Mutations in a nanobody designed against an HTH gntR-type domain-containing protein

The target was the HTH gntR-type domain-containing protein from Paenalcaligenes hominis.

Target sequence: MTTSSSTPRRADYALGLLNELLAQTPVGDKLKPERELAAEFGVSRRVIRDALDQLESQGRIVRTPGRGTVVQDHPSLQGSLRALGGSPPPITPSSRR

Starting nanobody, numbered sequentially along the chain: QVQLVESGGGLVQAGGSLRLSCAASGRTIRGAISGWFRQAPGKEREFVAVVYGLLGSADYAHSVKGRFTISRDNAKNTVYLQMNSLKPEDTAVYYCAVAYVGDSDDWDTYWGQGTQVTVSS

Computed backbone of the complex, before any changes:
């Protein structure tokens, strides 16, 4: 089990950002549109969309065309980015691009 | 284009304090992972501190825990490193780094040019 694990950590990070946002948003309230979330988090729309799809499949949000994204359930506070563990995130000298 | 500019380095006596700043332009750091690394002469660049998430969770290298504090000001798009109780061993070039979740399979990581910190005994 020595394969690369950087991809799951990227996906987990984006989902973690949304879980933190859900924790700050009352059940029944709307999230900002996908485009605005992407801009505010500094991530691509595709990454935000994929994370929102996952939350919807878990029943934590409901998306209705024309009506937006409504919070249905808050994660336990274990949905914060602390759940990624104590390891430093992927900023290392060897990952220069 | 993301550009990172560090400042705040200098010469300080052991036991002193310095505050490093890393001003980012071109892209918000709010949802990004922001961190500080350092490289002493003859050594590889090493992790110092990281701040991440919307709430600003932080982690530190063991050697600096309790002495250094990383923080982030989203309104100024700036990451800080408060360094207290400095030791000669903290002498290094300090680099700011910011990583974004982009469209690619890899992190979009940007580095600053570095700022020299020299701690004299």
């Amino acid at each position: 089990m020595t394969t690369s694990s950087s991809t799951p950590r990227r996906a987990d990070y984006a989902l973690g950002l949304l879980n933190e946002l859900l924790a700050q948003t009352p059940v029944g309230d709307k999230l900002k549109p996908e485009r605005e979330l992407a801009a505010e988090f500094g991530v691509s729309r595709r990454v935000i969309r994929d994370a929102l799809d996952q939350l919807e499949s878990q029943g934590r949000i409901v998306r209705t065309p024309g009506r937006g994204t409504v919070v249905q359930d808050h994660p336990s506070l274990q949905g914060s980015l602390r759940a990624l563990g104590g390891s430093p995130p992927p900023i290392t000298p060897s990952s220069r691009r | 284009q993301v550009q990172l500019v560090e400042s705040g380095g200098g010469l300080v006596q052991a036991g002193g304090s310095l505050r490093l700043s890393c001003a980012a332009s071109g892209r918000t750091i709010r949802g990004a992972i922001s961190g500080w690394f350092r490289q002493a002469p003859g050594k590889e660049r090493e992790f110092v501190a990281v701040v991440y998430g919307l709430l600003g969770s932080a982690d530190y290298a063991h050697s600096v825990k309790g002495r250094f504090t990383i923080s982030r000001d989203n309104a100024k798009n700036t990451v800080y490193l408060q360094m207290n109780s400095l030791k000669p061993e903290d002498t290094a070039v300090y680099y700011c780094a910011v990583a974004y979740v982009g469209d690619s399979d890899d992190w979009d990581t940007y580095w600053g040019q570095g700022t020299q910190v020299t701690v004299s005994s």

All structures and outcomes here came from computation, and none was measured.

G102L was likely, relative to the starting design, detrimental to binding. In the binder's CDR3, the backbone of Gly102 had hydrogen-bonded to target Arg10. The variant could not be placed reliably, but leucine may have restricted a backbone that needed glycine's freedom.

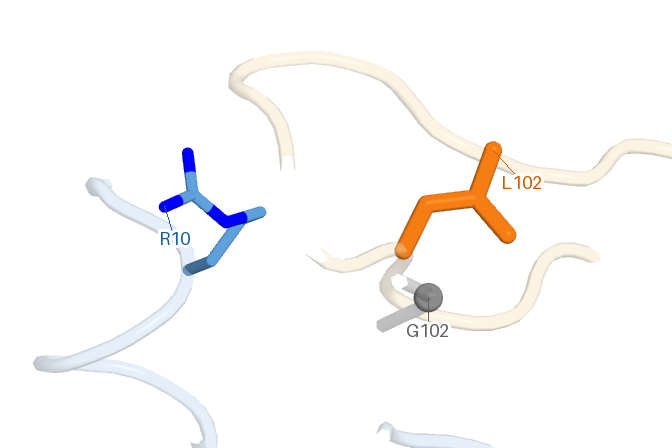
G102L beside target Arg10, with the old side chain gray, the new one orange and target residues blue. In every panel, a dashed line is a polar contact in that particular model; only those that persist from model to model count as bonds in the text.

Due to A32L, the predicted interaction was severely undermined. Ala32, in CDR1, had made a backbone hydrogen bond to target Tyr13. No dependable complex emerged with leucine, perhaps because so close an approach left little room for a larger side chain.

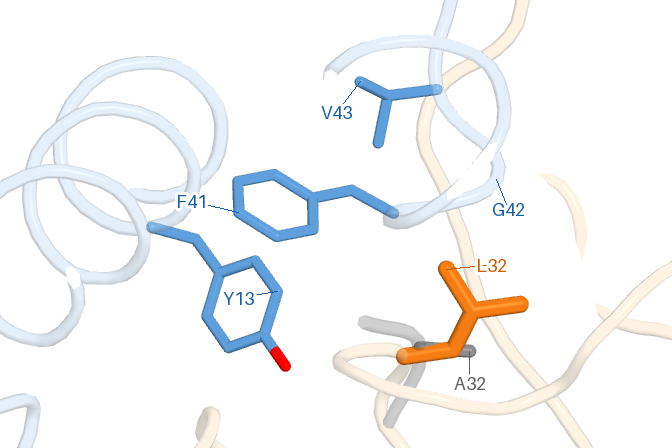
A32L laid onto the earlier pose, near target Tyr13, Phe41, Gly42 and Val43.

The predicted affinity of the R30L/G53R variant came out far behind the current lead, still the starting design. Arg30 in CDR1 had formed a salt bridge with target Glu40, and Gly53 in CDR2 a backbone hydrogen bond to target Tyr13. The variant's placement was uncertain, and neither mutation could be blamed individually.

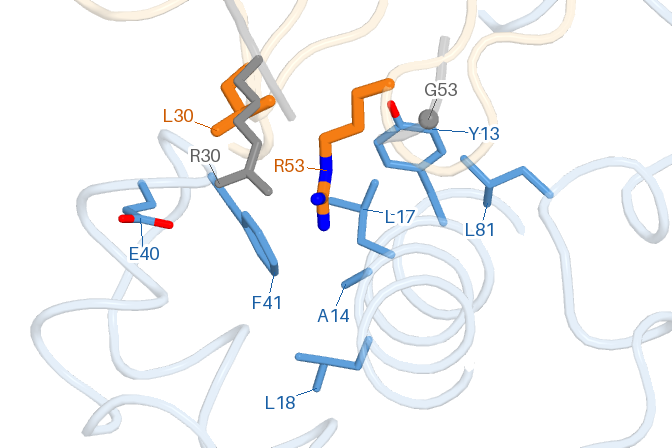
R30L/G53R laid onto the earlier pose, near target Tyr13, Leu17, Glu40 and Phe41.

Per the model, T28N probably boosted affinity. Thr28 in CDR1 had only grazed target residues Ala39 through Gly42, whereas Asn28 rested against Glu40 and hydrogen-bonded to its backbone. Asparagine's amide reaches farther than threonine's hydroxyl, which may have suited this helix end. Binder Arg27 also settled against target Gly42, although binder Gly31 lost its bond to target Tyr13. This variant became the current lead.

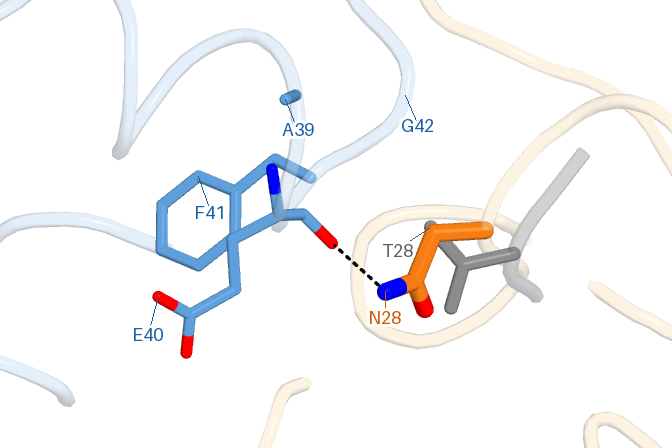
T28N beside target Ala39, Glu40, Phe41 and Gly42.

In this model, R30Q/D59N appeared to leave the binder better at binding. Gln30 traded arginine's salt bridge with target Glu40 for packing against Phe41, while CDR2 position 59 stayed marginal, near target Ser87. Binder Asn28, Gly31 and Val101 gained hydrogen bonds to the backbones of target Ala39, Phe41 and Ser44, respectively. Asn28 stopped packing against Glu40, and binder Leu55 lost its hold on target Glu20. The new backbone bonds may have outweighed these losses, but neither mutation was tested alone. Both were carried forward.

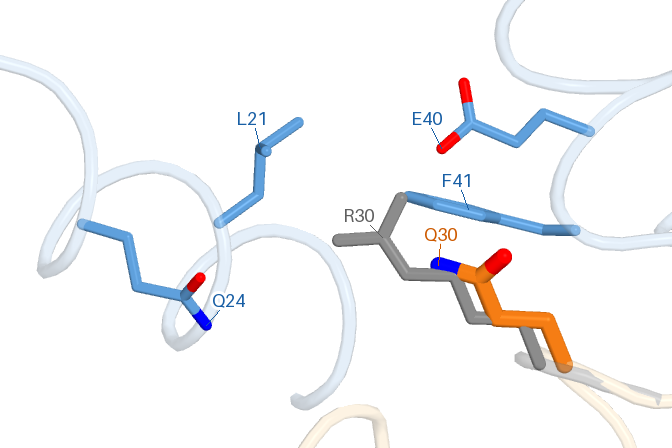
R30Q near target Leu21, Gln24, Glu40 and Phe41.

Next came R27L, which was predicted to hurt binding greatly. Arg27 in CDR1 had lain against target Gly42 and hydrogen-bonded to its backbone. The variant had no trustworthy placement, but leucine's shorter, nonpolar side chain could not have supplied that bond.

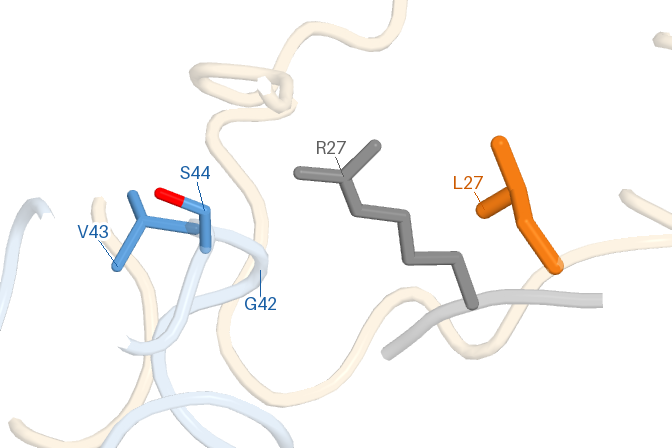
R27L beside target Gly42, Val43 and Ser44.

I33Q was likely, relative to the current lead, highly detrimental to binding. Ile33 in CDR1 had nestled against target Tyr13, Pro89 and Ile91. The model could not settle on a complex, plausibly because a polar amide was a poor match for these largely nonpolar neighbours.

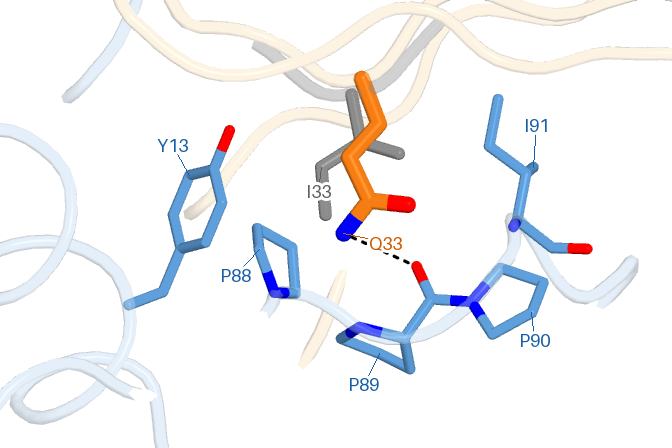
I33Q near target Tyr13, Pro89, Pro90 and Ile91.

Due to W107F, the modelled interaction was badly undermined. Trp107 in CDR3 had pressed against target Arg10, Tyr13 and Pro90. Phenylalanine gave no reliable binding arrangement, suggesting that an aromatic ring was not enough and that tryptophan's broader indole mattered.

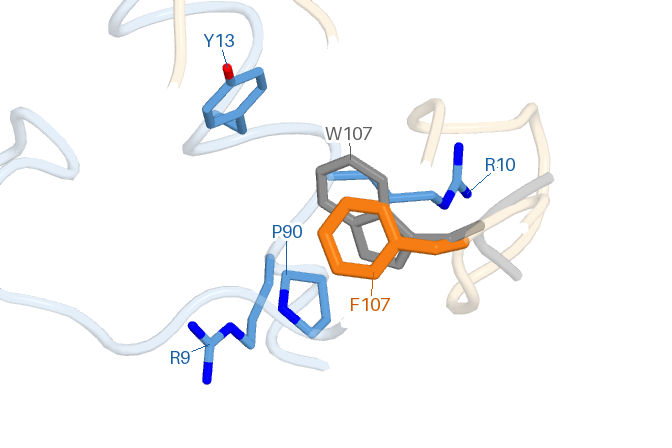
W107F laid onto the earlier pose, near target Arg10, Tyr13 and Pro90.

The computed affinity of the G53D variant came out far behind the current lead. Its placement was unresolved, leaving Gly53's backbone bond to target Tyr13 in doubt. Since the earlier variant carrying arginine here also fared badly, limited space or backbone geometry seemed a likelier cause than the sign of the charge.

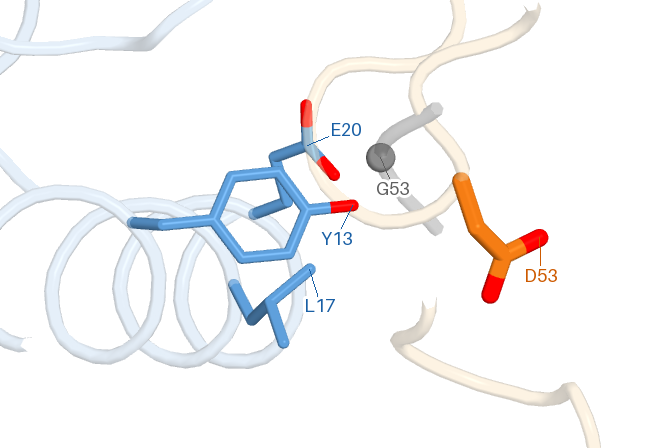
G53D laid onto the earlier pose, near target Tyr13, Leu17 and Glu20.

Per the model, Q30S probably did not alter affinity. Ser30 hydrogen-bonded to the backbone of target Glu40 instead of leaning on Phe41. Binder Asn28 lost its own bond to Glu40 and binder Ile33 left target Pro89, while binder Leu55 regained contact with target Glu20. These exchanges apparently balanced, and Gln30 stayed.

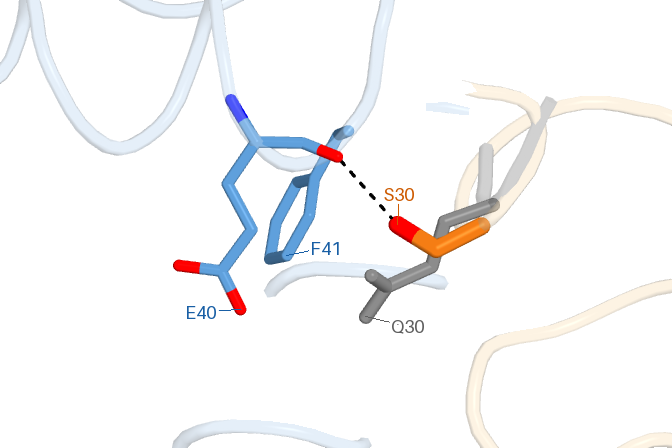
Q30S beside target Glu40 and Phe41.

In this model, Y52L/G102V appeared to leave the binder much worse at binding. Tyr52 in CDR2 had lain against target Tyr13 and Leu84, and Gly102 had bonded through its backbone to target Arg10. No credible complex was obtained. The result fitted the earlier setback at position 102, but losing the aromatic ring could also have contributed.

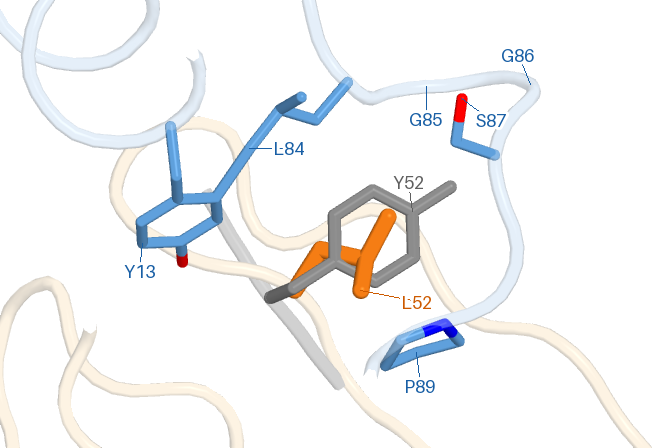
Y52L laid onto the earlier pose, near target Tyr13, Leu84 and Pro89.

Next came I33F, which was predicted to leave binding about the same. Phe33 kept contact with target Tyr13 but exchanged Pro89 and Ile91 for Pro8 and Pro90. Binder Asn59 and Trp107 gained bonds to the backbones of target Gly85 and Pro8, respectively, and binder Val101 met Tyr13. Taken with I33Q, this suggested that nonpolar character mattered more than exact shape. Ile33 was retained.

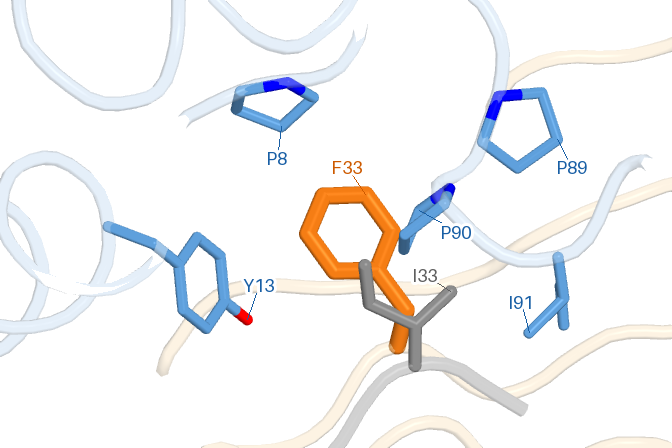
I33F near target Pro8, Tyr13, Pro90 and Ile91.

V101L was likely, relative to the current lead, beneficial for binding. Val101 in CDR3 had touched target Val43 and Val47 and shared a backbone hydrogen bond with Ser44. Leu101 kept all of these and also reached Arg10, Tyr13 and Ala14 on a target helix, so its extra length probably filled the space between these surfaces. Binder Gly102, Asp106 and Trp107 gained hydrogen bonds to target Ser44, Arg10 and Pro8, respectively, although binder Ile33 lost target Pro89. This variant became the current lead.

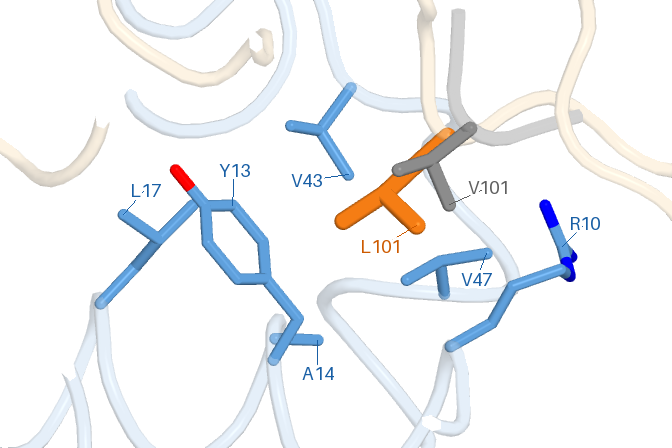
V101L among target Arg10, Tyr13, Ala14, Val43 and Val47.

Due to S34L, the predicted interaction was sharply undermined. Ser34 in CDR1 had only brushed target Ile91, and the variant could not be positioned with confidence. That faint contact did not explain the loss, though leucine may have crowded the binder's own structure.

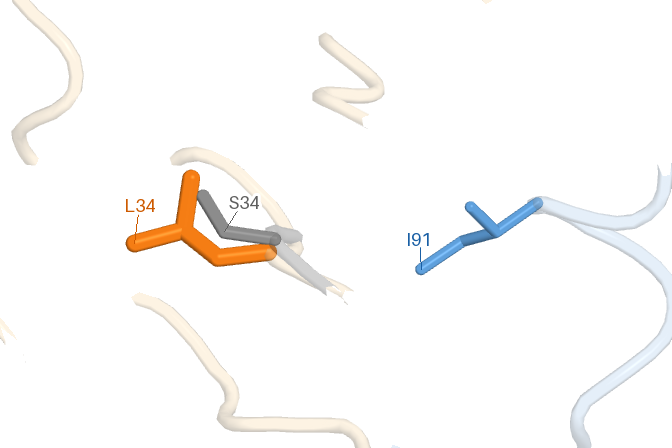
S34L laid onto the earlier pose, near target Ile91.

The predicted affinity of the L54W/S104T variant came out far behind the current lead. Leu54 in CDR2 had sat among target Leu17, Glu20, Leu21 and Phe41, with a backbone bond to Glu20. Ser104 in CDR3 had made a backbone bond to target Arg10. The variant's placement was unreliable. Tryptophan may have overfilled leucine's niche, but threonine's effect could not be separated out.

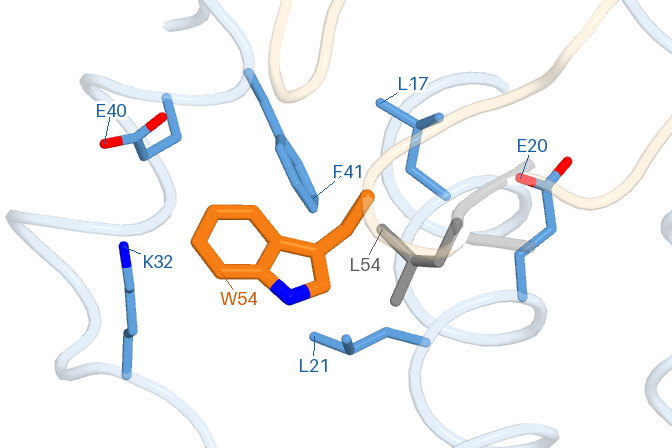
L54W near target Leu17, Glu20, Leu21 and Phe41.

Per the model, L55P probably lowered affinity substantially. Leu55 in CDR2 had only skimmed target Glu20 and Gln24. Pro55 packed against Glu20, and binder Gly31 regained its bond to target Tyr13, but neighbouring Leu54 lost both its contact with target Leu17 and its backbone bond to Glu20. Proline, with its rigid ring and no backbone NH, probably disturbed the loop that positioned Leu54.

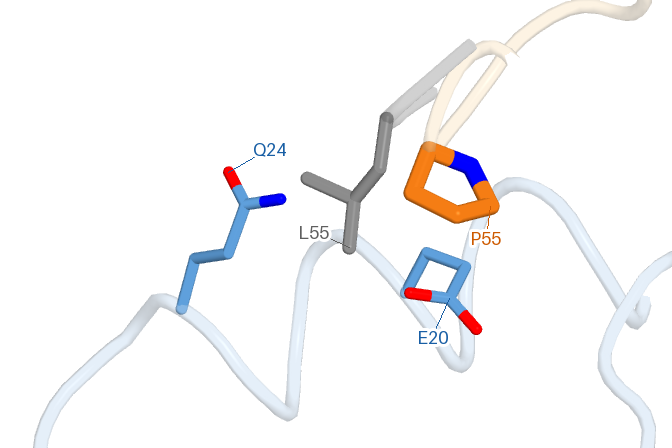
L55P beside target Glu20 and Gln24.

In this model, L55N appeared to leave the binder no better or worse at binding. Like leucine, Asn55 hardly engaged target Glu20 and Gln24, and binder Tyr52 slipped off target Gly85 without evident cost. This supported the inference that proline's problem lay in the backbone. Leu55 stayed.

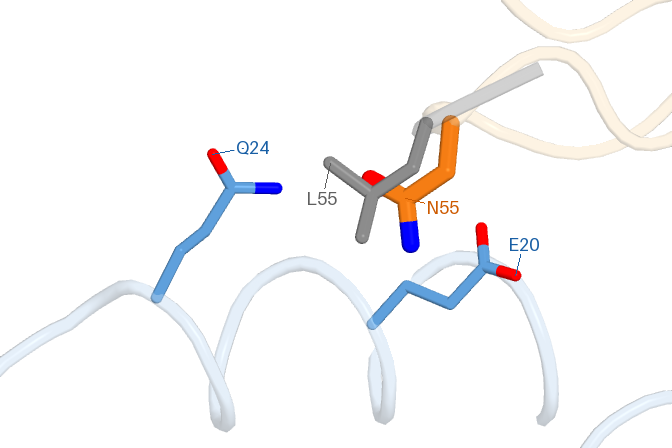
L55N beside target Glu20 and Gln24.

Next came Y100F, which was predicted to make little difference to binding. Either ring at this CDR3 position made only glancing contact with target Arg10 and Gly42, so the hydroxyl seemed dispensable. Binder Tyr52 and Trp111 lost contact with target Gly85 and Thr92, respectively. Tyr100 was retained.

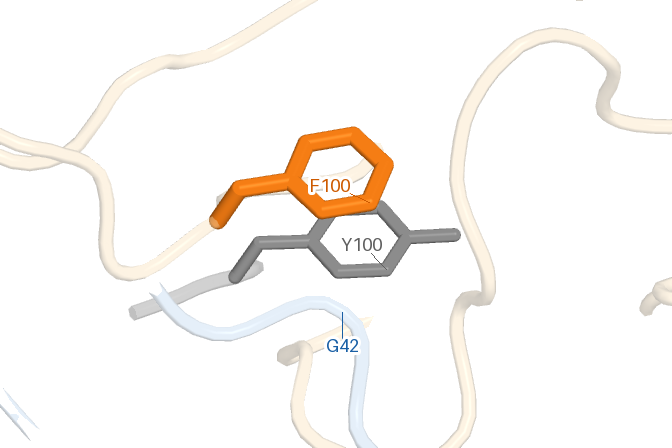
Y100F beside target Gly42.

The best design overall carried T28N/R30Q/D59N/V101L. It had a confidently modelled interface and was predicted to bind far better than the starting nanobody.

Final sequence: QVQLVESGGGLVQAGGSLRLSCAASGRNIQGAISGWFRQAPGKEREFVAVVYGLLGSANYAHSVKGRFTISRDNAKNTVYLQMNSLKPEDTAVYYCAVAYLGDSDDWDTYWGQGTQVTVSS

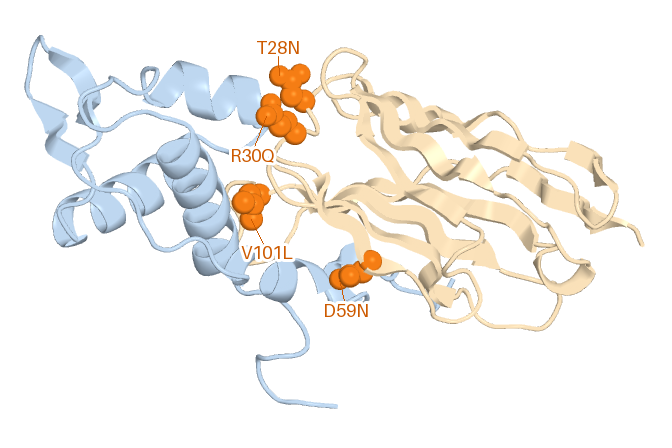
The final complex, with the target pale blue, the binder pale orange and the side chains that differ from the start as orange spheres.

The predictions favored a binder that combined nonpolar packing around target Tyr13 with hydrogen bonds involving the backbone. On the binder, that meant leucine at 101 spanning target Tyr13, Ala14, Val43 and Val47, tryptophan at 107 against target Arg10 and Tyr13, and a hydrophobic residue at 33. The CDR3 backbone from Gly102 through Asp106 held target Arg10. Along target Ala39 to Gly42, the favored partners were the hydrogen-bond donors Arg27 and Asn28, with either glutamine or serine at 30 and no need for a salt bridge.

Binder Tyr52 against target Tyr13 and Leu54 against target Leu17, Leu21 and Phe41 also looked worth keeping, though each was changed only in a pair. Framework Phe37, Arg45 and Trp111 covered target Ile91 to Pro93 but went untested. The predictions disfavored larger side chains at binder Ala32, Ser34, Gly53 and Gly102, leucine at 27, a polar amide at 33, a smaller ring at 107 and proline at 55, while tolerating asparagine at 55 and phenylalanine at 100.